Target, a DUF503 domain-containing protein from Planctomycetota: MVIGVLQVELVVDGSTSLKDKRRVVKSLKDRLHREHQVSVAEVGMQDSMTTAVLGIVMAASDVKYAQGAMDKLVDKIMAGRGYYVQDHNLELLTGQ

Starting antibody Fv: VH: QVQLLESGAVLARPGTSVKISCKASGFTFTNYQMHWVKQRPGQGLEWIGGNEIRNGLIMYDPKFQGRVTITADTSTSTVFMELSSLRSEDTAVYYCARRSKLSFAYWGQGTLVTVSS VL: DIQMTQSPSSLSASVGDRVTITCKASQDVDNILSWYQQKPEKAPKSLIYYADSLEDGVPSRFSGSGSGTDYTLTISSLQPEDFATYYCLQILDPPFTFGGGTKVEIK

This is the structural model for those sequences.
């Protein structure tokens, strides 16, 4: 079993409230859930007016497939509008 | 452990300024927001403004805009609030608070500012 | 601006009573609402964050509920040490606003 783990630090440009930030982050989370087989949660910086940290995971049986799927996910997130990615970290966890 | 230690009580005259401080310890100062809250004697709590230290964002309640200046010194982990053109209604306790967990989770002990002629 | 209307402004109750305090927001605050207890001459103490999450060390007789614009703090069995003033706060959108407070007195 392979678990893909991606952590992304997003900065929402022009955000001056949690309301502004949460609208953009929710839109991204909804799109990721619609287009990918992943679990997405805000895992840090919840109080920040501008910055969000998302944790994204997927399960797969094959490392090559997991790597490819996670690479496409990163590309999708990097291409999104309304924010920019300040940092990200991708890991593949193998049980065996 | 998280501690917020505010500066001592102040007696001030109308029309002058006061600058109070809140020294933070027990956490990585730049990772949090620091906020100021006013409480007049026998009255409720009123938000003044805040500072998201990491990105330099400073916010003020419009009621205080132009009379309040919030600053921070990261080298000493200290936030400051300066209130100018003091009036009698500025007599209050001023709290600093750290925002975390979508709340004001930690509070200073309060600084009493007394404005009298 | 988001207005927070807290009720009642004061109440008297007996030890063991169930106490309910409400806050109504003028706009949806998306559960970014917290509850505070303040005793005389002391700083406020955080009780509840994110509408219904209990702060560490807060007795389980305290609970928060609600969503949207309507939020409630409940003390299931009032104790003598619960004599205090209680405030709600929204921090979704500046200016951040407190409710007017509820003074709870023990008979």

The site centres on a target loop, Met45 to Thr50, and a second patch where Ser17 leads into a helix bearing Leu18, Lys19 and Arg22. The heavy chain mainly grips the loop, while the light chain covers the helical patch. Numbering is sequential along each chain, not an antibody scheme. All structures and binding changes here are computed, not measured.

## Step 1

Heavy-chain E52L/R99N with light-chain I32W is predicted to weaken binding greatly. In the starting design, heavy-chain Glu52 hydrogen-bonds to target Ser48 and the Met49 backbone, heavy-chain Arg99 pairs with target Asp47, and light-chain Ile32 rests against target Arg22. The variant cannot be placed reliably, and the loss cannot be assigned to any one mutation.

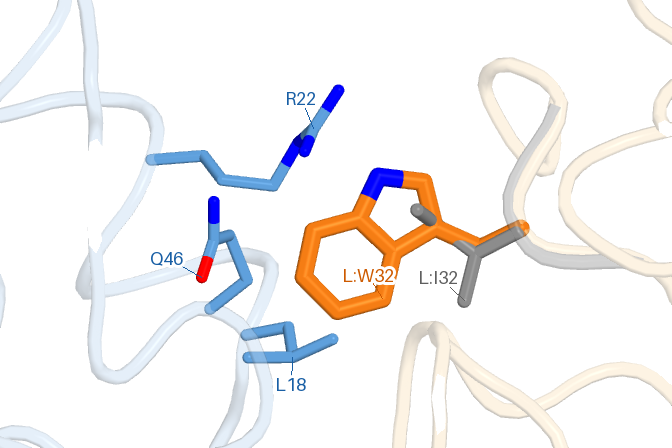
Light-chain I32W is overlaid on the earlier pose near target Leu18, Arg22 and Gln46, with the old side chain gray, the new one orange and target residues blue. These views use one predicted model apiece and draw its polar contacts as dashes; only those that persist from model to model count as bonds in the text.

## Step 2

Heavy-chain E52K with light-chain D30L gives a much poorer predicted binder, with no dependable pose. Lysine cannot accept hydrogen bonds as Glu52 does, and leucine cannot keep the salt bridge from Asp30 to target Arg22. Either loss could be responsible.

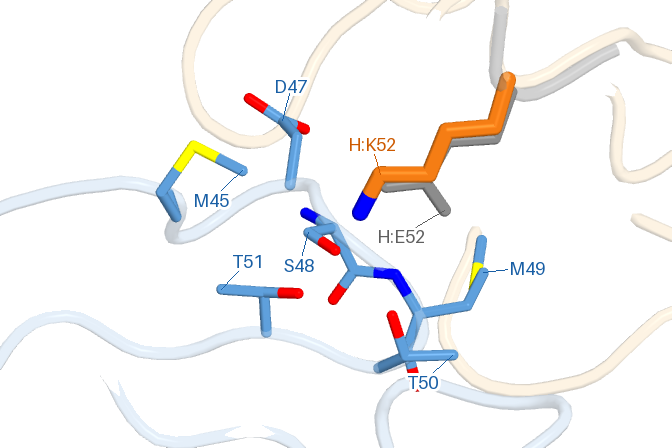
Heavy-chain E52K is overlaid on the earlier pose beside target Ser48, Met49 and Thr50.

## Step 3

Heavy-chain Q33F is predicted to strengthen binding and becomes the incumbent. Gln33, in CDR-H1, hydrogen-bonds to the backbone of target Asp47, whereas phenylalanine lies against target Met49. Heavy-chain Arg99 picks up a bond to the Asp47 backbone, and light-chain Ile91 gains contact with target Leu18. Covering the greasy methionine appears more useful than the glutamine's polar contact.

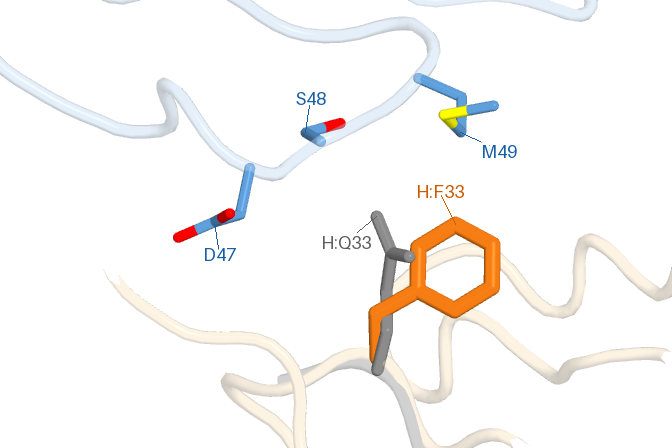
Heavy-chain Q33F is shown with target Asp47, Ser48 and Met49.

## Step 4

With heavy-chain E52Q and light-chain L92N, predicted binding weakens sharply and the pose becomes uncertain. Glutamine keeps the size of Glu52 but drops its charge. Leu92, in CDR-L3, meets target Leu18 and Lys19 through packing and backbone hydrogen bonds, and asparagine offers less nonpolar surface there. The two effects cannot be separated.

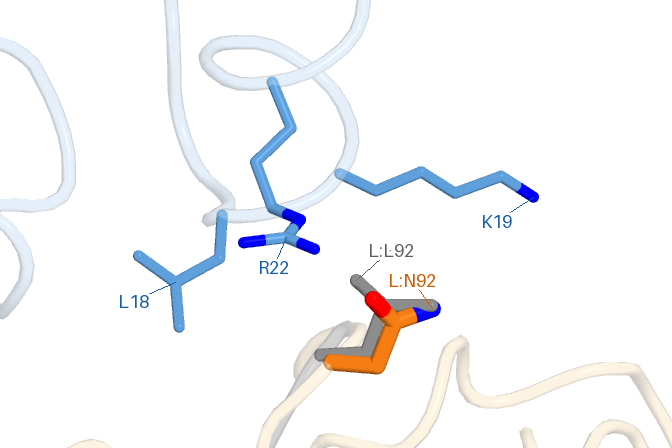
Light-chain L92N is overlaid on the earlier pose near target Leu18, Lys19 and Arg22.

## Step 5

Light-chain D93R alone makes a far poorer predicted binder, without a trustworthy pose. In the incumbent, Asp93 only grazes target Ser17 and Lys19, so lost contacts explain little. A long, positive side chain may be repelled by Lys19 or simply lack room.

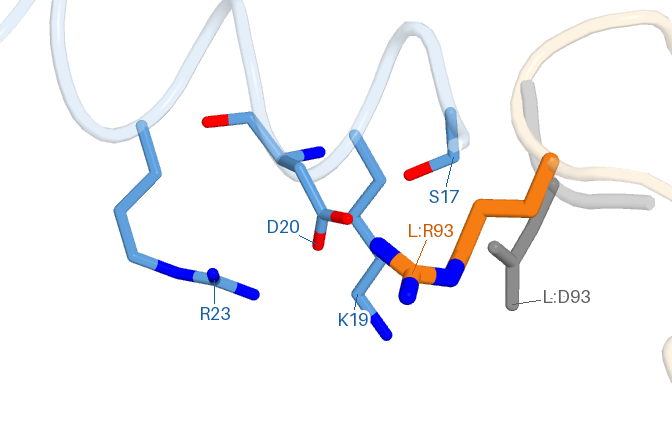
Light-chain D93R is overlaid on the earlier pose near target Ser17, Lys19, Asp20 and Arg23.

## Step 6

Heavy-chain F33L/E52Q is predicted to weaken binding severely. Leu33 keeps the contact with target Met49, but Gln52 merely brushes Ser48, Met49 and Thr50, without the glutamate's hydrogen bonds. Light-chain Ile91 also loses target Leu18. The contacts point to position 52 as the likelier cause, though it is not changed alone.

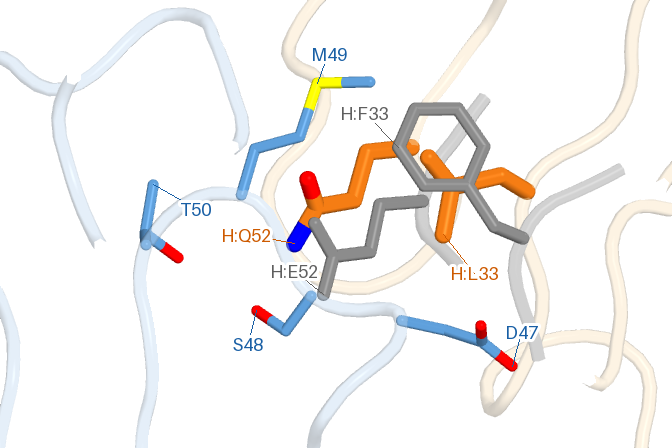
Heavy-chain F33L/E52Q is shown against target Asp47 to Thr50.

## Step 7

Heavy-chain S100N/L102F yields a much poorer predicted binder. In CDR-H3, Ser100 has only a faint contact with target Asp47, and asparagine has no stable one. Leu102 sits against target Gln46 and Asp47 and bonds to Asp47 through its backbone; phenylalanine touches Leu18 and Gln46 but lets go of Asp47.

Heavy-chain Arg99 loses its salt bridge and Glu52 part of its grip, despite a new bond from light-chain Tyr50 to target Arg22. The added bulk may shift the antibody against the target loop.

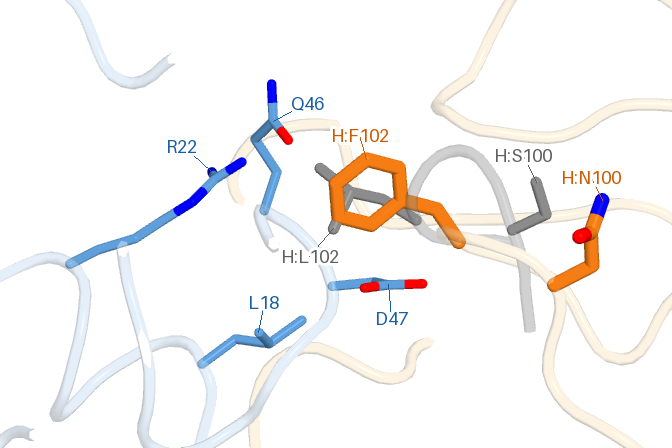
Heavy-chain S100N/L102F is shown with target Leu18, Arg22, Gln46 and Asp47.

## Step 8

Heavy-chain K101H leaves predicted binding essentially unchanged, and the incumbent stays. Both residues hydrogen-bond to target Asp47 through their backbone, which probably explains the tolerance. Light-chain Tyr50 gains a bond to target Arg22, with no evident net benefit.

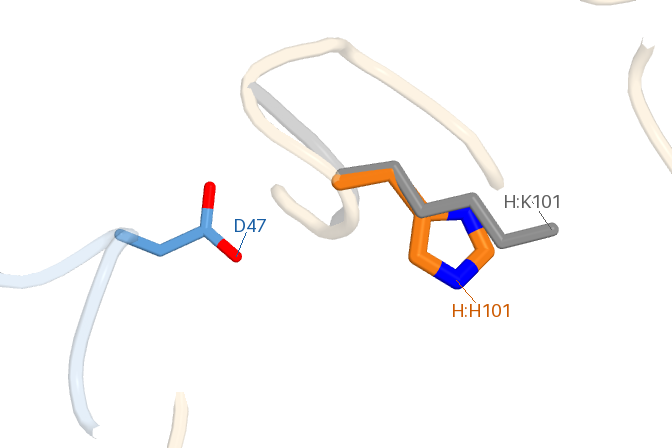
Heavy-chain K101H is shown beside target Asp47.

## Step 9

Light-chain L92K/D93T/P94A is predicted to weaken binding. The antibody adopts a different pose, in which Lys92 pairs with target Asp47 instead of holding Leu18 and Lys19. Neither Thr93 nor Ala94 keeps a stable contact, so the packing of Pro94 against target Ser17 is gone. The new salt bridge apparently cannot repay the loss of CDR-L3's original seat.

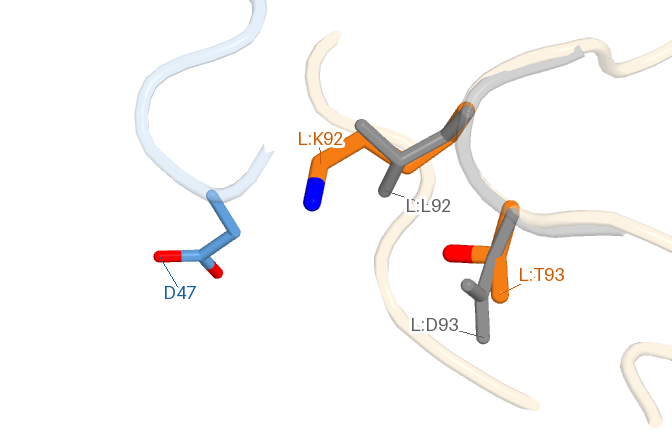
Light-chain L92K/D93T is shown near target Asp47, with the old binder overlaid on the new pose.

## Step 10

Combining heavy-chain N55S with light-chain D30N produces a far poorer predicted binder that has no reliable placement. Serine may be too short to keep Asn55's hydrogen bond to target Thr50, and asparagine lacks the charge that pairs Asp30 with target Arg22. Both mutations look mild, and either could matter.

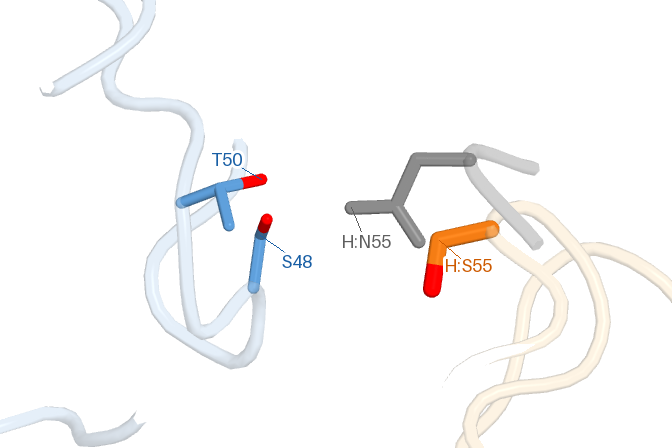
Heavy-chain N55S is shown with target Ser48 and Thr50.

## Step 11

Heavy-chain E52H with light-chain Y50H is predicted to weaken binding drastically, leaving the pose unresolved. Tyr50 only skims target Arg22 in the incumbent, whereas Glu52 is closely bonded to target Ser48 and Met49. Suspicion therefore falls on replacing the carboxylate with a ring, as it has on other replacements of Glu52.

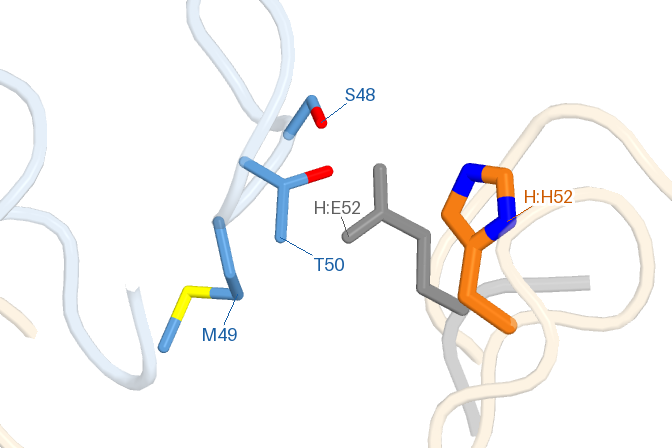
Heavy-chain E52H is overlaid on the earlier pose beside target Ser48, Met49 and Thr50.

## Step 12

Heavy-chain F33I/S100G with light-chain L92Y is a better predicted binder and takes over as the incumbent. Ile33 keeps target Met49 and adds packing against Asp47, while Gly100 stays as marginal as the serine. Tyr92 retains the packing and backbone bond with target Lys19 but gives up Leu18.

Heavy-chain Leu57 now reaches target Thr16, and light-chain Tyr50 bonds to target Arg22. The fit may improve across the site, but no single mutation can be credited.

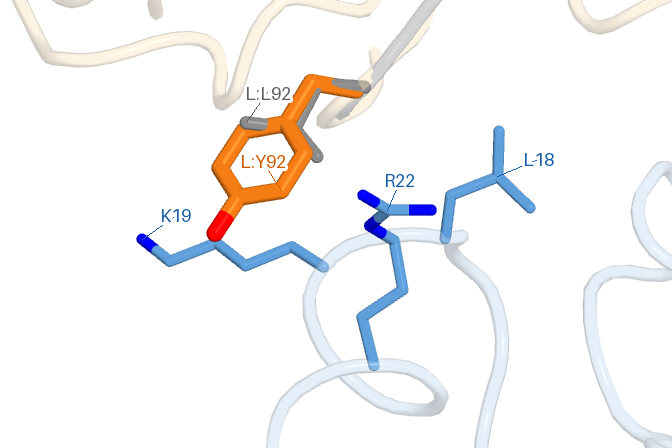
Light-chain L92Y is shown with target Leu18, Lys19 and Arg22.

## Step 13

Heavy-chain I33L with light-chain E55Q is predicted to strengthen binding, and both are carried forward. Leucine touches target Asp47 and Met49 just as isoleucine does, and light-chain position 55 has no lasting target contact in either form. The contacts do not explain the gain.

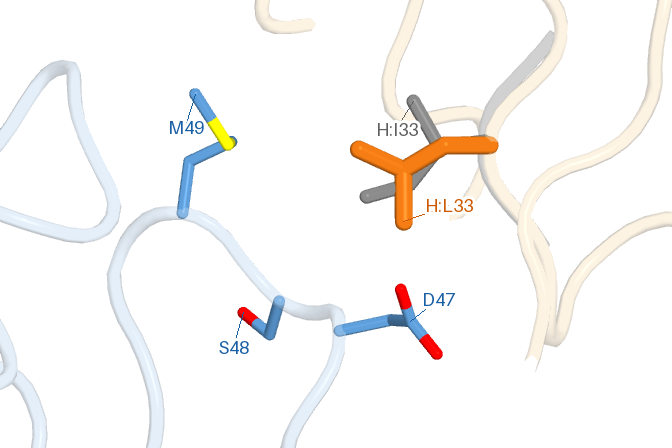
Heavy-chain I33L is shown with target Asp47, Ser48 and Met49.

## Step 14

Heavy-chain R54P/G100Y with light-chain D93E gives a poorer predicted binder. Proline gives up Arg54's salt bridge to target Glu9 and its packing against Met45, and Tyr100 hardly engages target Asp47. Glu93 keeps the salt bridge that Asp93 now makes with target Lys19, but not the packing.

Light-chain Tyr92 gains a backbone bond to target Leu18, while heavy-chain Leu33 loses Met49 and Arg99 loses its salt bridge. Removing Arg54 is a plausible cause, though not an isolated one.

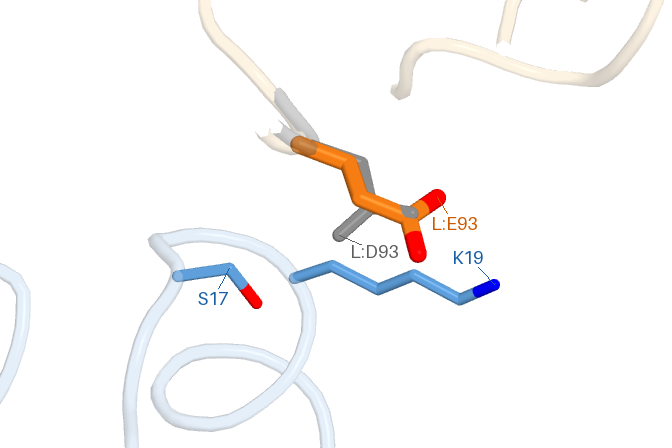
Light-chain D93E is shown with target Ser17 and Lys19.

## Step 15

Light-chain I91L is predicted to weaken binding. Isoleucine sits snugly against target Leu18, while its isomer scarcely reaches it, suggesting that the position of the branch matters. Light-chain Asp30 and Tyr92 gain contacts, but heavy-chain Leu102 loses Leu18, heavy-chain Arg99 its bond to the target Asp47 backbone, and light-chain Tyr50 its bond to target Arg22.

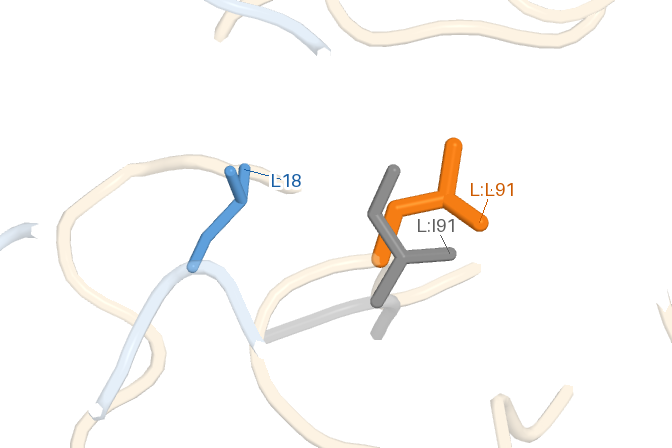
Light-chain I91L is shown beside target Leu18.

## Step 16

With heavy-chain R99S, predicted binding is about the same, so the incumbent keeps its arginine. Serine still touches target Asp47, but the salt bridge and the bond to Asp47's backbone disappear, as does heavy-chain Leu102's packing there. The salt bridge seems to contribute less than its appearance suggests.

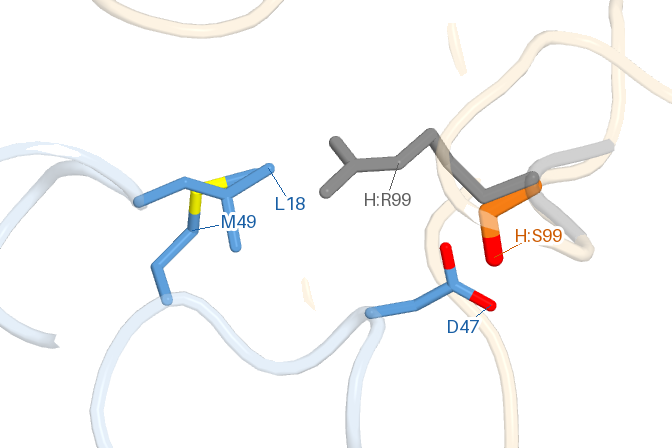
Heavy-chain R99S is shown with target Leu18, Asp47 and Met49.

## The resulting design

The best design is the one from step 13: VH: QVQLLESGAVLARPGTSVKISCKASGFTFTNYLMHWVKQRPGQGLEWIGGNEIRNGLIMYDPKFQGRVTITADTSTSTVFMELSSLRSEDTAVYYCARRGKLSFAYWGQGTLVTVSS VL: DIQMTQSPSSLSASVGDRVTITCKASQDVDNILSWYQQKPEKAPKSLIYYADSLQDGVPSRFSGSGSGTDYTLTISSLQPEDFATYYCLQIYDPPFTFGGGTKVEIK

It differs from the start by heavy-chain Q33L/S100G and light-chain E55Q/L92Y. It is a far better predicted binder, and its interface is modelled with confidence.

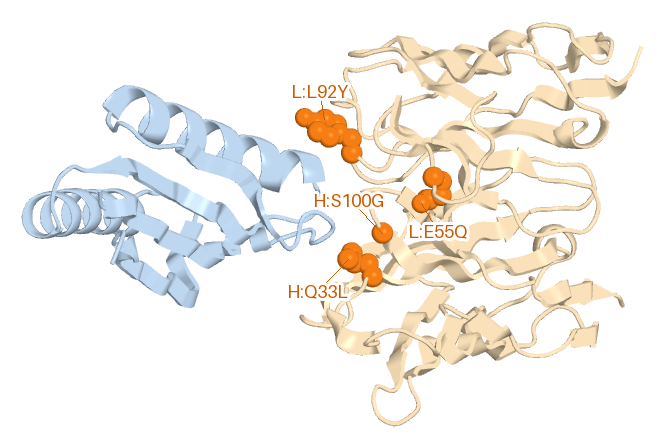
The whole final complex is shown with the target pale blue, the binder pale orange and the side chains that differ from the start as orange spheres.

## What this target wants

At the target loop, the predictions favor a nonpolar side chain at heavy-chain 33, joining heavy-chain Leu57 and Met59 and light-chain Phe96 around Met49. They favor keeping heavy-chain Glu52 against Ser48 and the Met49 backbone: every variant replacing it fares far worse, although each carries another mutation. Heavy-chain Arg54 near Glu9, Asn55 near Thr50 and Leu102 near Asp47 are worth retaining on thinner evidence, as is a small residue at 100. Heavy-chain 99 tolerates serine, and 101 tolerates histidine.

At the helix, the predictions favor isoleucine at light-chain 91 against Leu18, and leucine or tyrosine at 92 with its backbone bonded to Lys19. Acidic residues at light-chain 93 and 30 suit Lys19 and Arg22, although Asp30 is never changed alone. The clearest things to avoid are arginine at light-chain 93 and leucine at light-chain 91, each of which weakens predicted binding by itself.